The target is a thioesterase domain-containing protein from Sphingomonadaceae, with this sequence: MDTTPAAMPPDAGWQVWEHDDPFEAANTRIFRATAFTPSEEELVRIGCRVLPANCNFLGGGHGGFIATLLDIAMGRNVLAATGTQGAPTVSMTVDFLRGAVAGDWLESRARLLRRTRRLAFSDAILVGPKGIVARGNGVFAIPQPGT

The starting design is a 71-residue minibinder: DDDEDEELLRAQRIADDILLDFIDEFYDEDDEEGDAIAISVYQSLHRAAAAGASSDELRDELEDAVDYFRR

Modelled complex:
Amino acid sequence: MDTTPAAMPPDAGWQVWEHDDPFEAANTRIFRATAFTPSEEELVRIGCRVLPANCNFLGGGHGGFIATLLDIAMGRNVLAATGTQGAPTVSMTVDFLRGAVAGDWLESRARLLRRTRRLAFSDAILVGPKGIVARGNGVFAIPQPGT
Amino acid sequence: DDDEDEELLRAQRIADDILLDFIDEFYDEDDEEGDAIAISVYQSLHRAAAAGASSDELRDELEDAVDYFRR
């Protein structure tokens, strides 16, 4: 676990997400925005500090790490909208637009585009200090009662 | 570059809007086979948008996808 001060959010508008996913806990610490007004499309907003352990050997944020943040942002938004205990990722694409480096604070802007009984369609961007780091779109399964 | 970012986001937004129109017109929530179709259409539109497809080309992509799944 990375315990350095570099893992901290930029201000008091963020709090640790209480029930950390084991995968997330092993790789980074996710924060939830507290000074954020939810909408029908965006119910949650996450933040994350890029740590040295999240970077590839060239010093940039690993593509898999960036994809993980997009997956969390979209998936947690779907969970908030549906009230379910899980929303497995069915399909996801990622467009990598700018590199991130250790120390960068990244914030999500996820949108729930549409939900049906069984599927949620979503996109998201990750915003860093120099602009948009990445964009993704995803489809998530909505668990059905009694399945 | 902010201008390049805005252009990509616009294309992806158009693809999203086309998906929403598809769901409103063709998707049947009671048909589980419809899920696979909707997923395929969504991903195909976004791949085309990322490759630089115009709005007209994205709508053509939808029409082709719908024709395929109506067989």

Two binder helices and their connecting loop lie across the target's β-strands. There, hydrophobic L113, L119, F121 and V139 sit near polar N137, acidic D123, and basic R111, R114 and R135. A target loop carrying T116, R117 and R118 borders the site. Residues numbered 90 and above always belong to the target, and lower numbers to the binder.

All structures and effects described here are computed predictions, plausible but untested by experiment. Each design is compared with its parent, the best design up to that point.

## Design 1: Q43->I

Q43, in the second helix, hydrogen-bonds to and rests against S91. Q43->I keeps predicted affinity at about the parent's level. Isoleucine packs against T93 instead, perhaps an even trade for the hydrogen bond. Q43 stays.

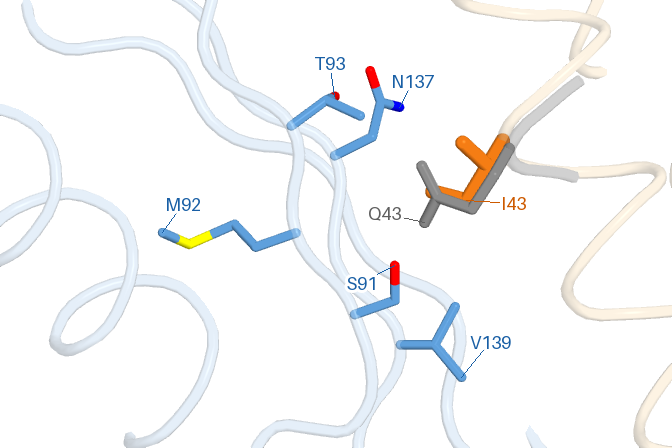
Q43->I near target S91 and T93, with the old side chain gray, the new one orange and target residues blue. Only one of the repeated predictions is pictured each time, with dashes for its possible hydrogen bonds; only those that persist from model to model count as bonds in the text.

## Design 2: D2->Y

D2, at the start of the first helix, forms a salt bridge with R98. For modelled binding, D2->Y is neutral. Tyrosine hydrogen-bonds to the backbone of K130, suggesting that this particular bridge is replaceable. The parent is unchanged.

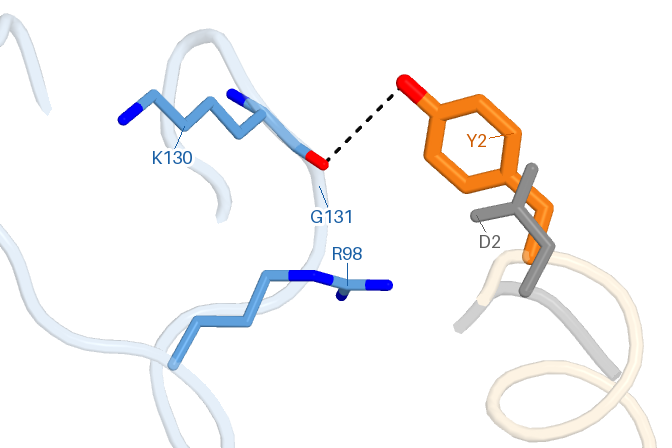
D2->Y with target R98, K130 and G131.

## Design 3: I23->L

I23, late in the first helix, lies against R114 and F121. With I23->L, the binder likely ranks above the parent, and the mutation is kept. Leucine touches only R114, and L19 loses its packing on F121, so contacts do not explain the gain. Leucine's greater preference for helices may contribute.

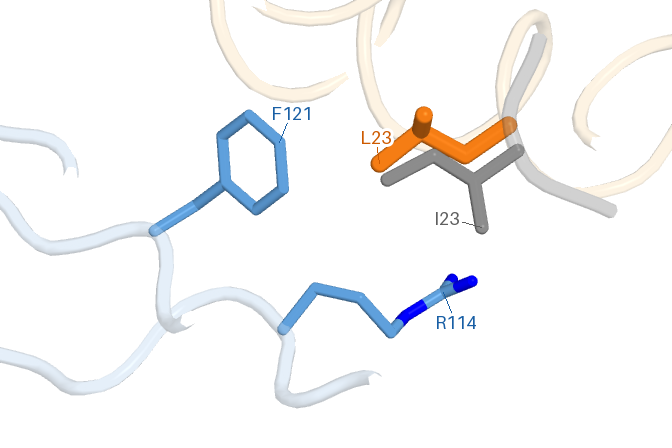
I23->L beside target R114 and F121.

## Design 4: E29->P

E29, in the binder's loop, packs against T116 and makes backbone hydrogen bonds with R117 and R118. The E29->P variant is a weaker predicted binder than the parent. Proline keeps some of that bonding but loses the T116 contact and a bond to R117's backbone. Its rigid ring and missing amide hydrogen may suit this loop poorly. E29 stays.

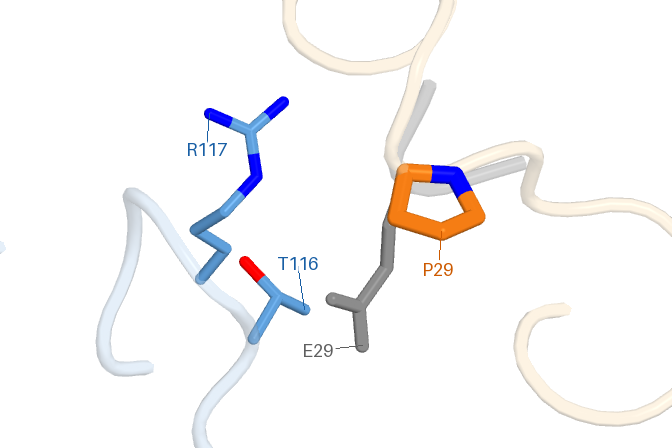
E29->P next to target T116 and R117.

## Design 5: D24->K and E29->I

D24, in the first helix, forms a salt bridge with R114, while E29 meets the target loop from T116 to R118. Together, D24->K and E29->I sharply lower predicted affinity and are discarded. No reliable bound arrangement emerges, so new contacts cannot be read. Removing acids and adding a lysine beside arginines plausibly hurts, but neither mutation can be blamed individually.

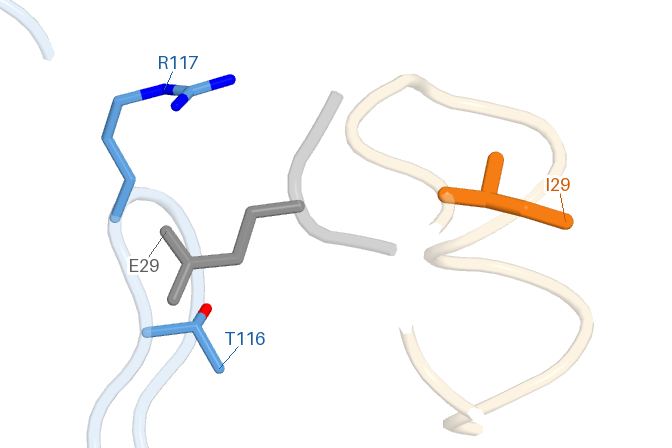
E29->I near target T116 and R117, with the variant laid onto the earlier design's pose.

## Design 6: L8->V

L8, early in the first helix, touches L97. L8->V is expected to be neutral for binding. The shorter valine makes no consistent contact with the target, which suggests that the L97 contact contributes little. The parent keeps L8.

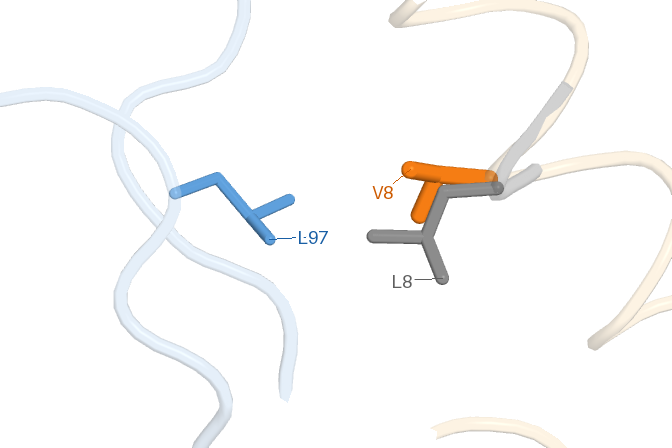
L8->V near target L97.

## Design 7: D16->N

D16, midway along the first helix, forms salt bridges with R111 and R135 and packs against L113, but also sits near the negative D123. With D16->N, the binder likely outranks the parent. Asparagine gives up the bridges, keeps L113 and hydrogen-bonds to D123. Relieving repulsion apparently outweighs the lost charge pairs, and N16 is carried forward.

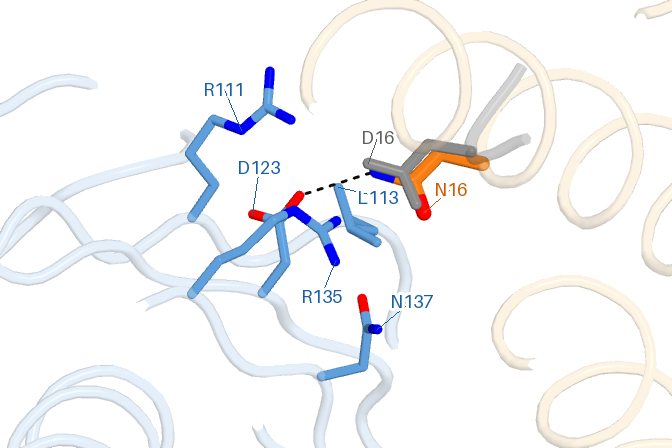
D16->N among target R111, L113, D123 and R135.

## Design 8: H46->Q

H46, in the second helix, rests against N137. The H46->Q variant is predicted to bind about as well as the parent. Glutamine keeps that contact and hydrogen-bonds to R135, so the two polar side chains seem interchangeable here. H46 stays.

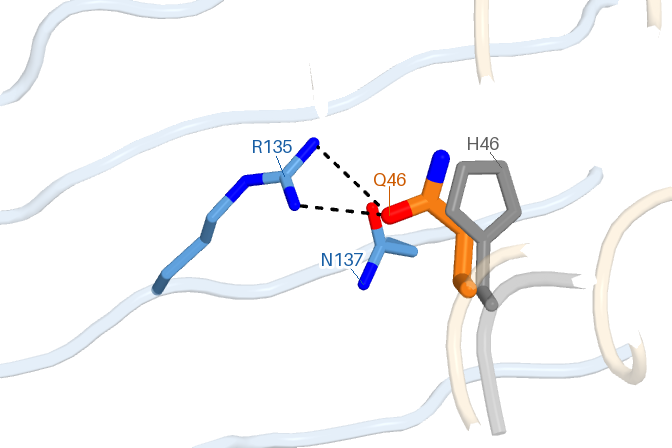
H46->Q with target R135 and N137.

## Design 9: L19->F

L19, in the first helix, only grazes F121. L19->F greatly raises predicted affinity, and this design becomes the parent. Phenylalanine packs against both L113 and F121, probably covering hydrophobic surface that leucine could not quite reach.

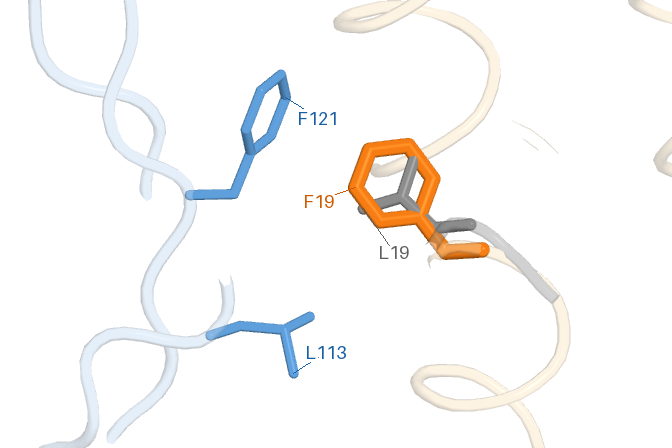
L19->F beside target L113 and F121.

## Design 10: Q12->M

Q12, in the first helix, hydrogen-bonds to D123 and R135 and lies along R135. For modelled binding, Q12->M is beneficial, so it is retained. Methionine packs against D123, I125 and R135. Exposed hydrogen bonds compete with water, so flexible nonpolar packing may be worth more here. Contacts also form at the distant binder loop, leaving the cause uncertain.

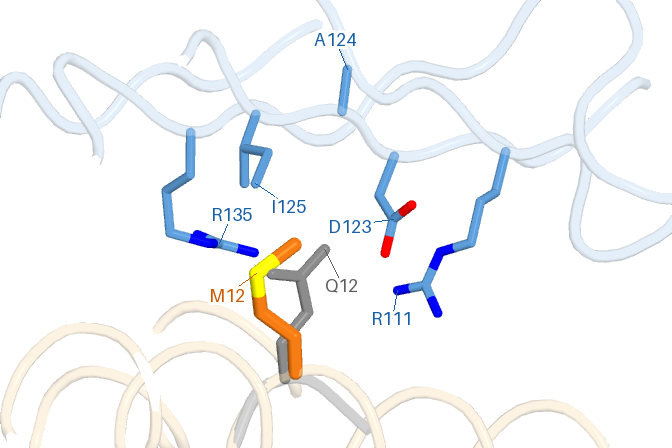
Q12->M with target D123, I125 and R135.

## Design 11: D35->A

D35, early in the second helix, forms a salt bridge with R118 and packs against L119. With D35->A, the binder likely ranks below the parent. Alanine loses the bridge and just brushes L119, while E29 and E32 also lose their hold on R118. D35 probably helps secure this whole segment, and it stays.

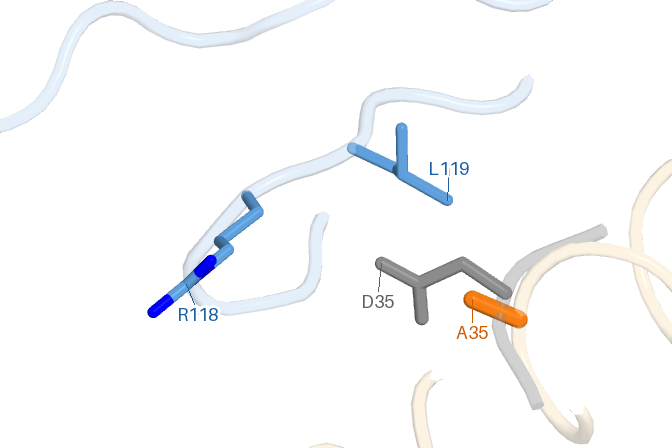
D35->A near target R118 and L119.

## Design 12: Y27->L

Y27, in the binder's loop, lies against T116. The Y27->L variant is a weaker predicted binder than the parent and is dropped. Leucine finds no lasting contact, and E29 loses its interactions with T116 and R117's backbone. The larger ring may help seat one loop against the other.

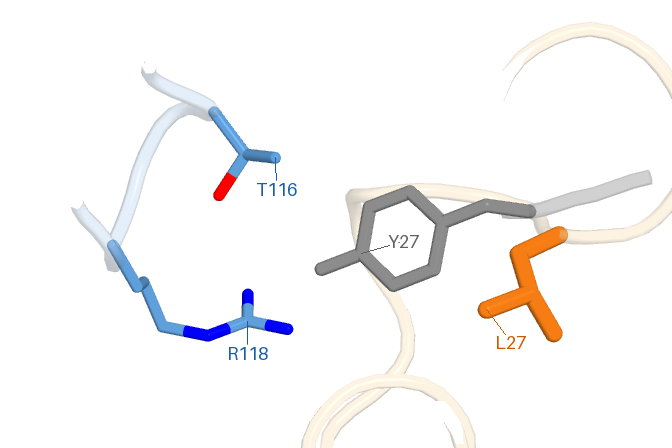
Y27->L near target T116 and R118.

## Design 13: L23->K

L23 packs against R114 in the parent. L23->K greatly lowers predicted affinity. Lysine still touches R114 but brings a positive charge close to it, and repulsion is the likely cost. Farther along the helix, L8 and M12 lose packing too. L23 stays.

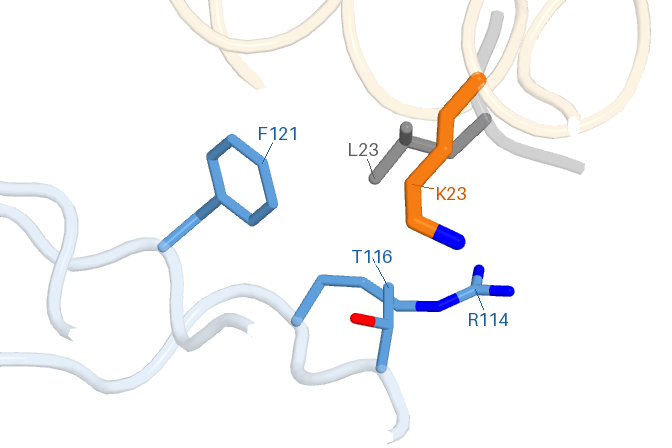
L23->K with target R114, T116 and F121.

## Design 14: F19->M

In the current parent, F19 rests against F121. F19->M is expected to be neutral for binding. Methionine reaches both L113 and F121, suggesting that this position needs hydrophobic reach more than an aromatic ring. The parent keeps F19.

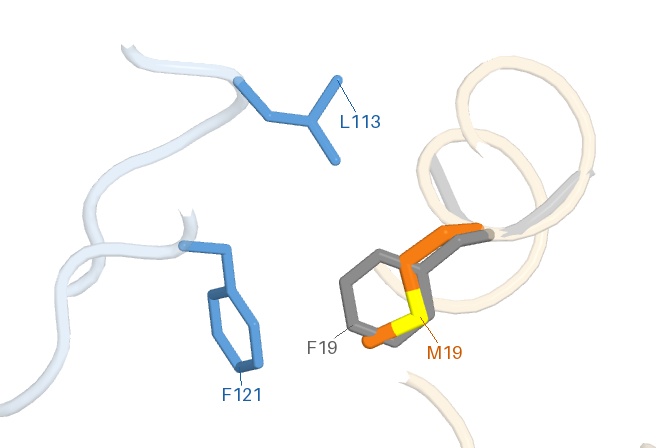
F19->M beside target L113 and F121.

## Design 15: L23->H

This design again replaces L23, which lies against R114. With L23->H, the binder likely ranks below the parent. Histidine packs against R114 and hydrogen-bonds to it, but E29 loses contacts with the target loop and D30 loses its salt bridge with R117. The polar ring may fit less well and disturb the neighboring loop. Leucine is retained.

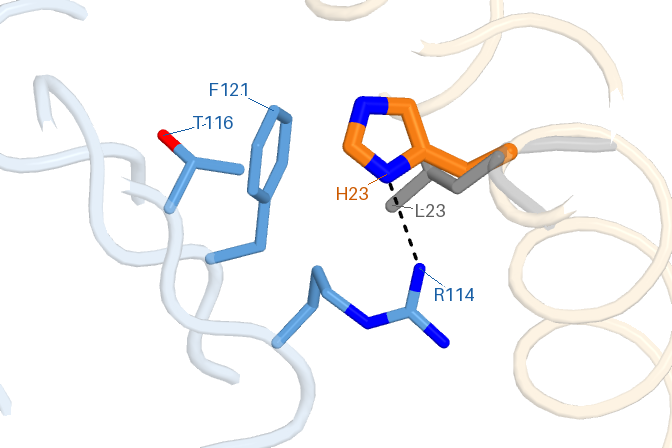
L23->H with target R114, T116 and F121.

## Design 16: N16->K and H46->D

N16 touches L113 and hydrogen-bonds to D123. On the other helix, H46 now hydrogen-bonds to R135 and N137 and packs against N137. The variant with N16->K and H46->D is a stronger predicted binder than the parent, and both mutations are kept.

K16 keeps L113, forms a salt bridge with D123 and hydrogen-bonds to N137, while D46 forms a salt bridge with R135. These pairings may outweigh the like charges now nearby, K16 with R135 and D46 with D95, and M12's lost packing on D123 and I125. Neither mutation is tested alone, so the credit belongs to the pair.

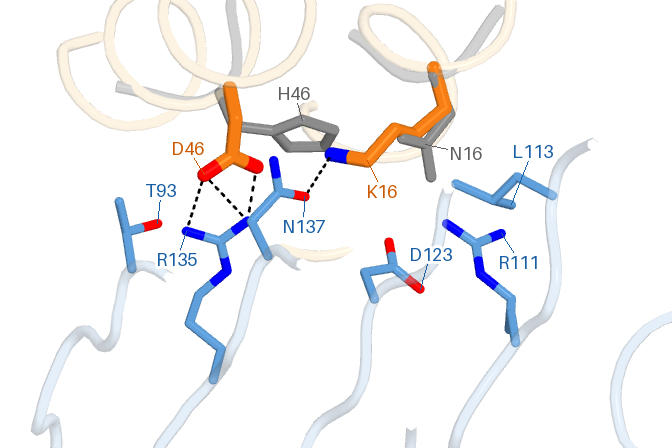
N16->K and H46->D among target L113, D123, R135 and N137.

## What the predictions favor

Design 16 is the best overall, with a confidently modelled interface and much stronger predicted binding than the start. It carries Q12->M, D16->K, L19->F, I23->L and H46->D: DDDEDEELLRAMRIAKDIFLDFLDEFYDEDDEEGDAIAISVYQSLDRAAAAGASSDELRDELEDAVDYFRR

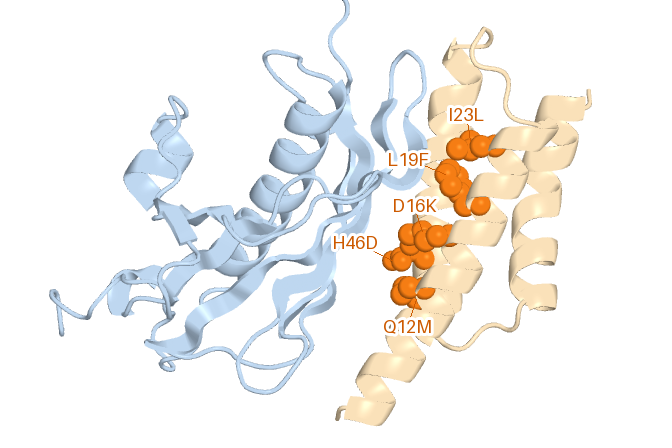
The final complex, with the target pale blue, the binder pale orange and side chains that differ from the start as orange spheres.

At the center, the predictions favor hydrophobic side chains: phenylalanine or methionine at 19 to reach F121 and L113, leucine at 23 against R114, and methionine at 12 along R135. I39 and Y42 also cover the target's strands, though neither is varied.

Charges should suit their immediate neighbors. Position 16, beside D123, does better with asparagine than aspartate, and better again with lysine when paired with D46 facing R135. Along the target's arginine-bearing loop, the predictions favor keeping Y27, E29 and D35. Positions 2, 8 and 43 tolerate the substitutions tried.

The changes to avoid are lysine or histidine at 23, proline at 29, leucine at 27, alanine at 35, and the combination of K24 with I29.